Student: The target, FolD from Lactobacillales, begins with a methionine that binder side chains crowd around. How does this minibinder sit against it?

Target: MFRMPEATTQADLLAKVAELNHDPDIDAILVQLPLPSGLDEQAVIDAIDPDKDVDGFSPVSVGRLWANEPTVVASTPYGIMALLDAYDIDVAGKRVVIIGRSNIVGRPLAGLMVNHDATVTIAHSKTRDLKQLAKEADILVVAVGVPHFIGADAVKPGAVVIDVGISRGADGKLLGDVDEAAVAPIASAITPVPGGVGPMTIASLMAHDSDLG

Starting binder: RYFYVFALRNRPIVDLLEAGKSVTPETDGDPYIDSRTAKRLSKNDYILIEEADGESWTFLFEKDGDRVRTLARL

A model of the two together, with the target as the first chain:
């Protein structure tokens, strides 16, 4: 890890990225966003070697994902697929409804789900009849960042519900996009908040092989 | 004040874990890392957790022959 001073110039940052790109012993590069004011974030993202891009934000990485070619995938979409696999939930042939179309979750997840033979619907703020559409899902993914956006009236009995949204409530408590208390009796599985997709994925991976060291 | 650039050298981590050895912040690591935990998940898949300044970063990577490739950041 390199601690870069806030006074780092655009030229110095791009030179550092170029140095790391050309180092054969470096497998991955991450530039943590947001950058200090005055630095061009997109120029830095575009400068990272696509084969070393751990965030999957490069246009090359996005293109590879949709072409079903090997690539790095953004963390939350990858974590969702790994979590489903860890719980023996097969997405092939399933109706997957993804509510939310961000570049970090909804869009890359749709590509991954299609690449795993799911039938995918992407819904968003302009979607008509959203609750009816959501009720068709065998797997419902909610990633809108609105506390308790989805309740029992939008969930098919036996659906798997993935709550991606995390918001802070008035008391600093974390809230998901799904009303877990209302949905848990209906769903076959639901991710909690806190301790949802990211933490559950890491914990599942660590616990599964803990005896091997 | 600072912003972070990560550069991962995962081949030495793979070699240590295959030899049954532990990974430490000093093992081919950046002196600014407070904690480094690595584990072999399967024959070819590995996880690395790095902590610094109250923050945590988790990386998944695979061994593909003599090559190491990052799969995701969690």
């Amino acid at each position: 890890m390199f601690r870069m001073p806030e006074a780092t110039t655009q030229a110095d940052l791009l030179a550092k990225v170029a140095e790391l790109n050309h180092d054969p012993d470096i497998d991955a590069i991450l530039v943590q966003l947001p950058l200090p004011s005055g630095l061009d974030e997109q120029a830095v993202i575009d400068a990272i070697d696509p084969d070393k891009d751990v965030d999957g934000f490069s246009p090359v990485s996005v293109g590879r994902l949709w072409a079903n070619e090997p690539t790095v995938v953004a963390s939350t979409p990858y974590g969702i697929m790994a979590l489903l696999d860890a719980y023996d939930i097969d997405v092939a042939g399933k109706r997957v409804v993804i509510i939310g179309r961000s570049n970090i979750v909804g869009r890359p997840l749709a590509g991954l789900m299609v690449n795993h033979d799911a039938t995918v619907t992407i819904a968003h703020s302009k979607t008509r009849d959203l609750k009816q559409l959501a009720k068709e899902a065998d797997i419902l993914v909610v990633a809108v960042g609105v506390p308790h956006f989805i309740g029992a009236d939008a969930v098919k009995p036996g659906a798997v519900v993935i709550d991606v949204g995390i918001s802070r409530g008035a008391d600093g408590k974390l809230l998901g996009d799904v009303d877990e208390a209302a949905v848990a009796p209906i769903a076959s599985a639901i991710t909690p908040v806190p301790g949802g997709v990211g933490p559950m994925t890491i914990a599942s991976l660590m616990a599964h092989d803990s005896d091997l060291g | 004040r600072y912003f972070y650039v990560f550069a991962l050298r995962n081949r030495p981590i793979v070699d240590l874990l295959e030899a049954g050895k532990s990974v430490t912040p000093e093992t081919d690591g950046d002196p600014y890392i407070d904690s480094r935990t690595a584990k072999r998940l399967s024959k070819n898949d590995y996880i690395l957790i790095e902590e610094a300044d109250g923050e945590s970063w988790t990386f998944l990577f695979e061994k593909d022959g003599d090559r190491v490739r990052t799969l995701a950041r969690l």

Tutor: Its first strand pairs with the target's backbone around Phe2 and Leu30, while later strands cover helical residues such as the target's Ile202 and Met206. Every structure and binding outcome here is predicted, not measured.

Student: What does Phe6Ile + Asp45Arg do to the binder?

Tutor: Predicted affinity increases, making this the working design. Ile6 keeps the contacts with target Met1 and Leu30, and its branched shape suits a strand. Arg45 grazes target Tyr78. Either swap could be responsible.

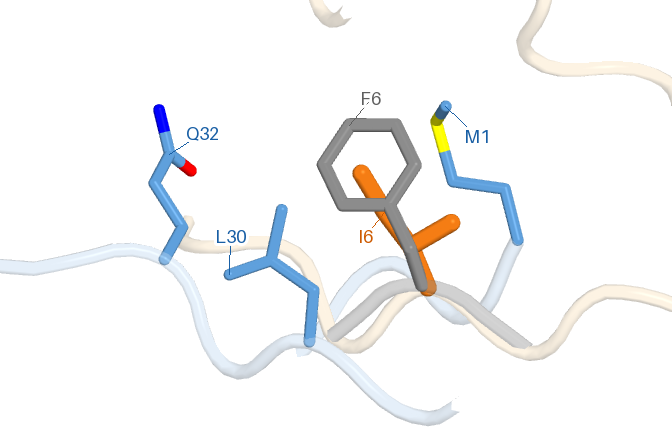
Phe6Ile beside target Met1, Leu30 and Gln32, with the old side chain gray, the new one orange and target residues blue. Dashes in these pictures mark polar contacts in a single prediction; only those that persist from model to model count as bonds in the text.

Student: And Arg9Glu + Asn10Pro + Lys39Val + Trp57Arg?

Tutor: This variant is predicted to bind worse. Arg9's salt bridges to target Asp23 and Asp25 give way to a like charge beside Asp25. Val39 loses hydrogen bonds to the target's backbone, and Arg57 trades hydrophobic packing for a hydrogen bond. Repulsion plausibly contributes, but it isn't isolated.

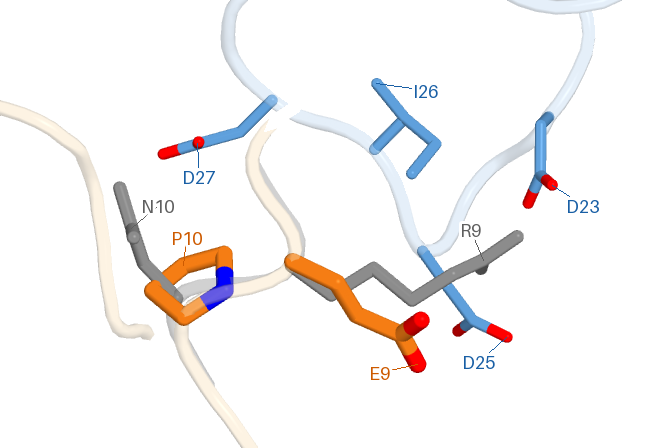
Arg9Glu + Asn10Pro near target Asp23, Asp25, Ile26 and Asp27.

Student: What about Arg73Thr?

Tutor: Predicted affinity holds steady. Threonine gives up the salt bridge to target Asp55 and packing against Leu30, but hydrogen-bonds to Val54's backbone. That salt bridge therefore seems dispensable.

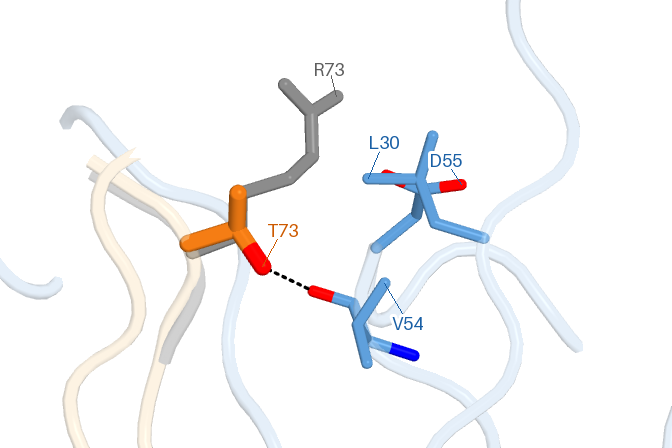
Arg73Thr with target Leu30, Val54 and Asp55.

Student: Leu8Phe?

Tutor: Predicted binding is about the same. Both residues touch target Ala28 and pair with the backbone of Asp27 and Ala28, which needs no particular side chain. Ties like this aren't carried forward.

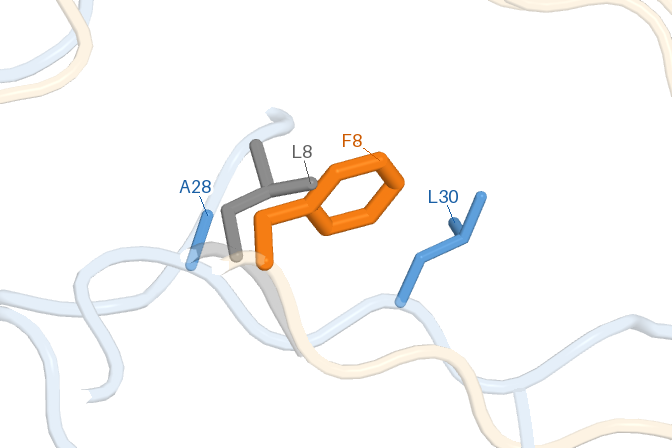
Leu8Phe beside target Ala28 and Leu30.

Student: How does Ala52Leu fare?

Tutor: It leaves predicted stability essentially unchanged. Alanine already touches target Met1, and the larger leucine finds no new partner.

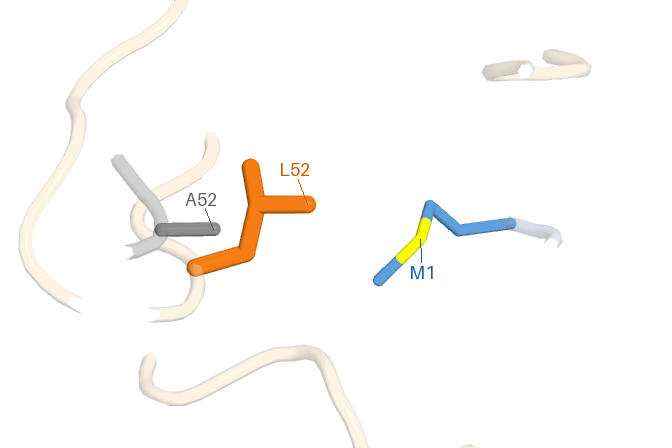
Ala52Leu next to target Met1.

Student: And Leu8Met + Leu41Met + Arg73Met + Leu74Met?

Tutor: Together they are predicted to destabilize the complex. Met8 preserves its contacts, but Met41 shifts from target Leu205 to Met206, Met73 cannot form the salt bridge to Asp55, and Met74 leaves target Tyr78 for Ser75. Since Arg73Thr tolerates losing that bridge, altered helix packing may matter more.

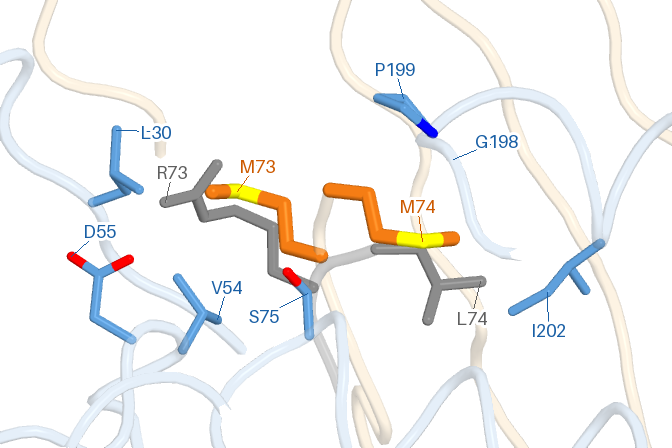
Arg73Met + Leu74Met among target Leu30, Val54, Asp55, Ser75 and Ile202.

Student: What happens with Leu74Ile?

Tutor: Predicted affinity stays level. Leucine rests against target Tyr78 and Ile202, whereas isoleucine only brushes Ser75, Ile202 and Leu205. Apparently a looser fit is tolerated here.

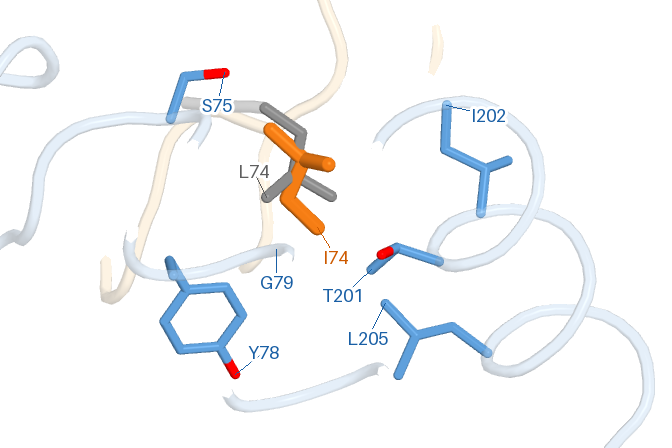
Leu74Ile near target Ser75, Tyr78, Ile202 and Leu205.

Student: And Ser42Val + Leu74Phe?

Tutor: Predicted affinity decreases. Val42 puts a nonpolar group against target Asp209, and Phe74 exchanges target Tyr78 and Ile202 for the polar Ser75 and Thr201. Binder Lys39 and Ile47 also lose helix contacts, as in the methionine variant. Either swap might disturb that surface.

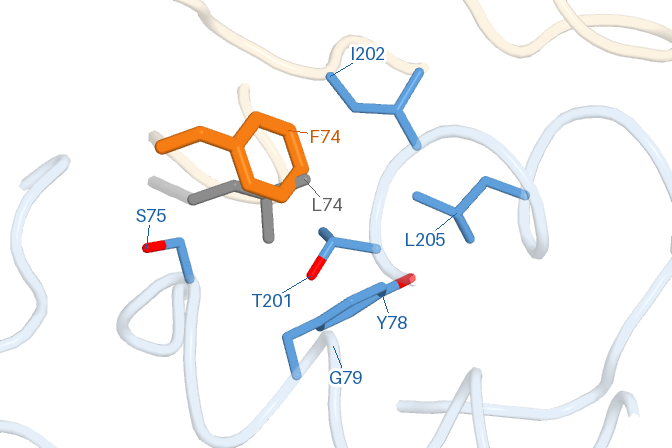
Leu74Phe near target Ser75, Tyr78, Thr201 and Ile202.

Student: What of Tyr2Met + Phe3Ile + Val5Phe + Leu71Ser?

Tutor: The variant is predicted to bind about equally well. Phe5 reaches further into the target's hydrophobic patch, adding Leu13 and Val17 among others, and Met2 picks up target Met4. However, Ile3 loses target Leu35 and Leu39, and Ser71 loses backbone pairing with target Val73. Gains and losses may cancel.

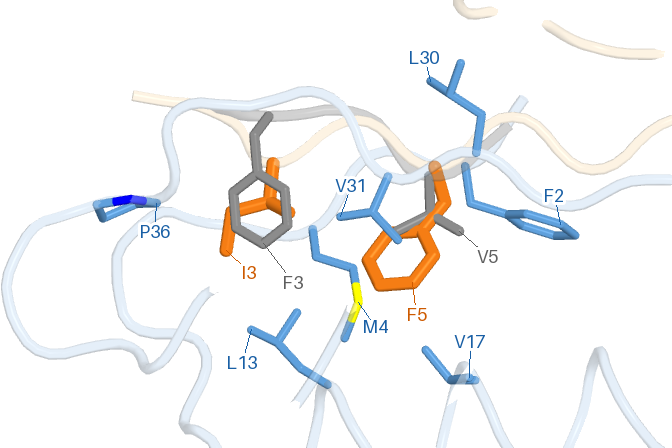
Phe3Ile + Val5Phe among target Phe2, Met4, Leu13, Val17, Val31 and Pro36.

Student: Ile33Met?

Tutor: There is no real change in predicted affinity. This loop position lets go of target Met1, suggesting that its contact contributes little.

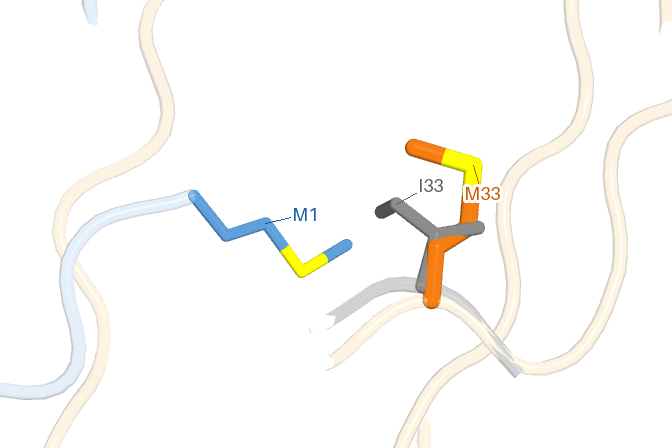
Ile33Met with target Met1.

Student: How about Val5Ala + Arg9Lys + Arg69Lys + Arg73Gln?

Tutor: That combination is predicted to bind worse. Ala5 touches target Phe2 but no longer reaches Met4 or Val31. Lys9, though still positive, loses the salt bridges to target Asp23 and Asp25, and Gln73 loses the one to Asp55. Position 69 still skims target Pro70. Reduced hydrophobic burial and weaker charge pairing could both contribute.

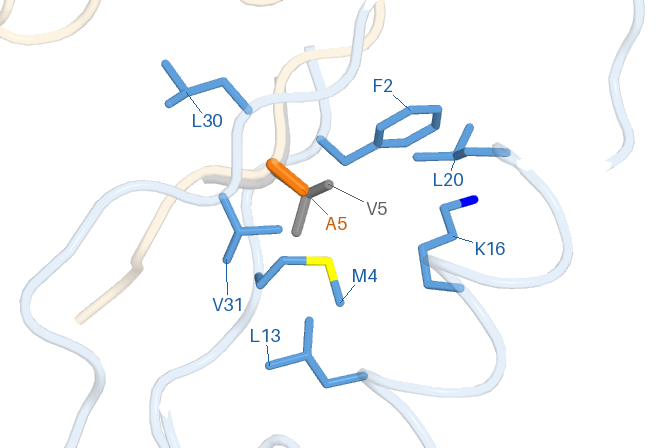
Val5Ala amid target Phe2, Met4, Leu13, Leu20 and Val31.

Student: And Val68Phe?

Tutor: It is predicted to stabilize the complex, and it joins the working design. Like valine, the ring lies against target Asp27. Nearby, binder Thr70 gains contact with target Val72, while binder Leu71 loses Tyr78. The ring may cover more surface, but the contacts don't clearly explain the gain.

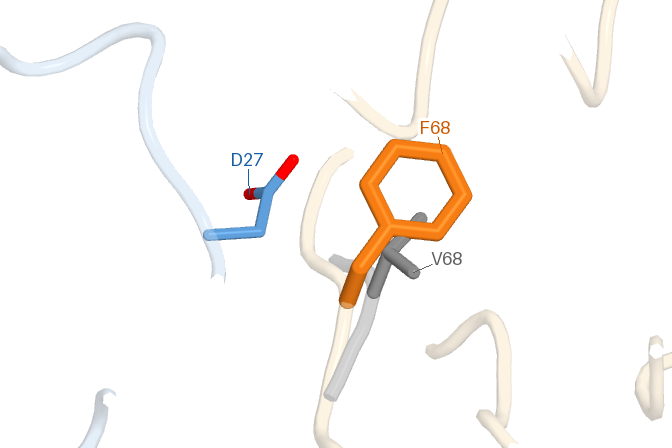
Val68Phe beside target Asp27.

Student: What does Phe3Asp + Ile6Val do?

Tutor: Predicted affinity decreases. Phe3 nestles among the target's Met4, Thr8, Leu13, Leu35 and Pro36, whereas aspartate retains only Pro36 and the backbone bond to Met4. Val6 keeps isoleucine's contacts, so placing a small, charged group in a greasy pocket is the likelier cause.

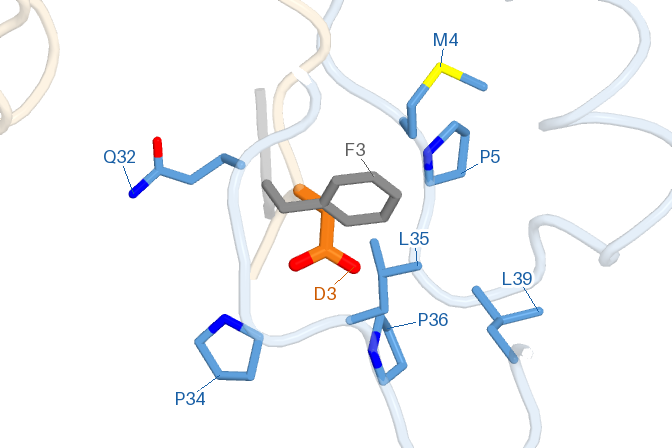
Phe3Asp among target Met4, Leu35, Pro36 and Leu39.

Student: Arg1Gln?

Tutor: Predicted binding is much the same. This position holds target Glu6 through a backbone hydrogen bond, which glutamine also supplies.

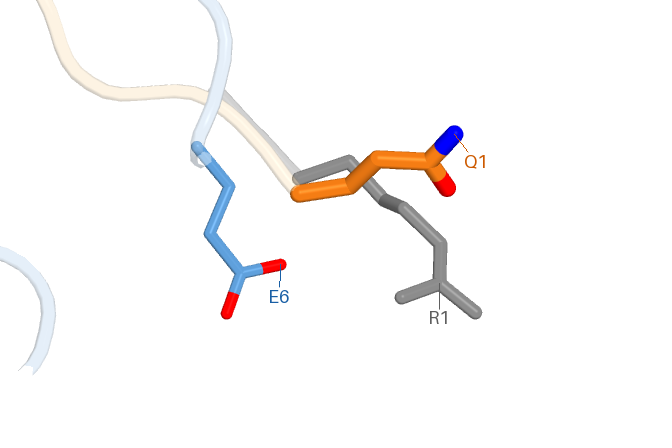
Arg1Gln beside target Glu6.

Student: And Gly54Asp?

Tutor: The modelled complex is about as stable as before. Neither residue makes lasting contact with the target from this loop.

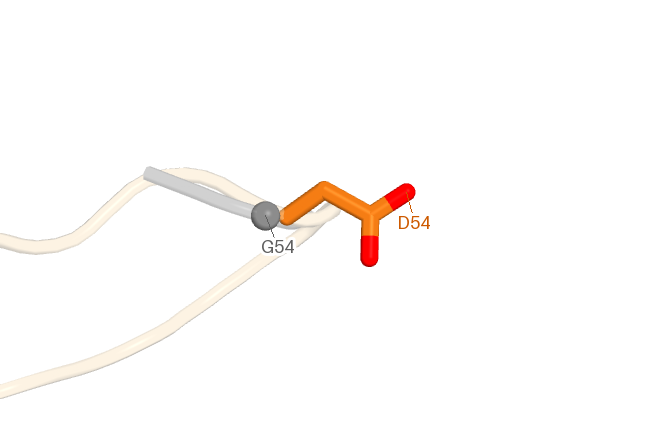
Gly54Asp, with no target residue close enough to draw.

Student: What about Arg1Gln + Asn10Tyr + Tyr32Phe + Glu50Val?

Tutor: This variant is predicted to bind better and becomes the working design. Tyr10 keeps the contacts with target Asp27 and extends to Ala28. Gln1 adds packing against target Glu6, Phe32 stays on target Met1 and Arg3, and Val50 drops a glancing contact with Met1. Arg1Gln alone is neutral, which points to the other swaps or their combination.

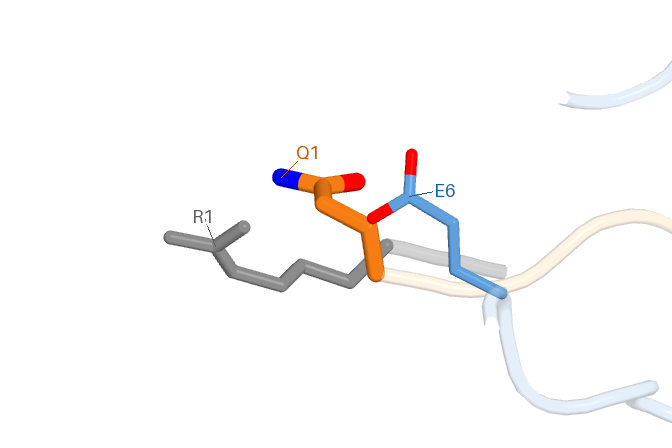
Arg1Gln next to target Glu6.

Student: Which design is best overall?

Tutor: That one, predicted to bind far better than the start. It carries Arg1Gln + Phe6Ile + Asn10Tyr + Tyr32Phe + Asp45Arg + Glu50Val + Val68Phe.

Final binder: QYFYVIALRYRPIVDLLEAGKSVTPETDGDPFIDSRTAKRLSKNRYILIVEADGESWTFLFEKDGDRFRTLARL

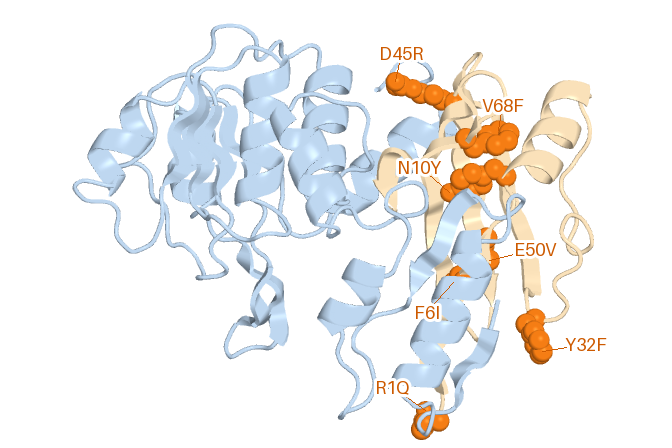
The final complex, with the target pale blue, the binder pale orange and side chains that differ from the start as orange spheres.

Student: So what does this target want from a binder?

Tutor: The predictions favor a first strand that pairs with the target's backbone and supplies hydrophobic side chains: phenylalanine at binder position 3, valine or possibly something larger at 5, and isoleucine at 6. Near the target's acidic Asp23 to Asp27 stretch, they favor phenylalanine at 68, the only gain traced to a single swap. Tyrosine at 10 and arginine at 9 are less certain preferences, and Arg9's salt bridges are absent from the final model. Against the target's helices, they favor keeping binder Lys39 and Leu41, with leucine or isoleucine at 74.

Binder positions 1, 8, 33, 52, 54 and 73 each tolerate a swap. The choices to avoid, all inferred from combined swaps, are acids at 3 or 9, alanine at 5, and methionine or phenylalanine at 74.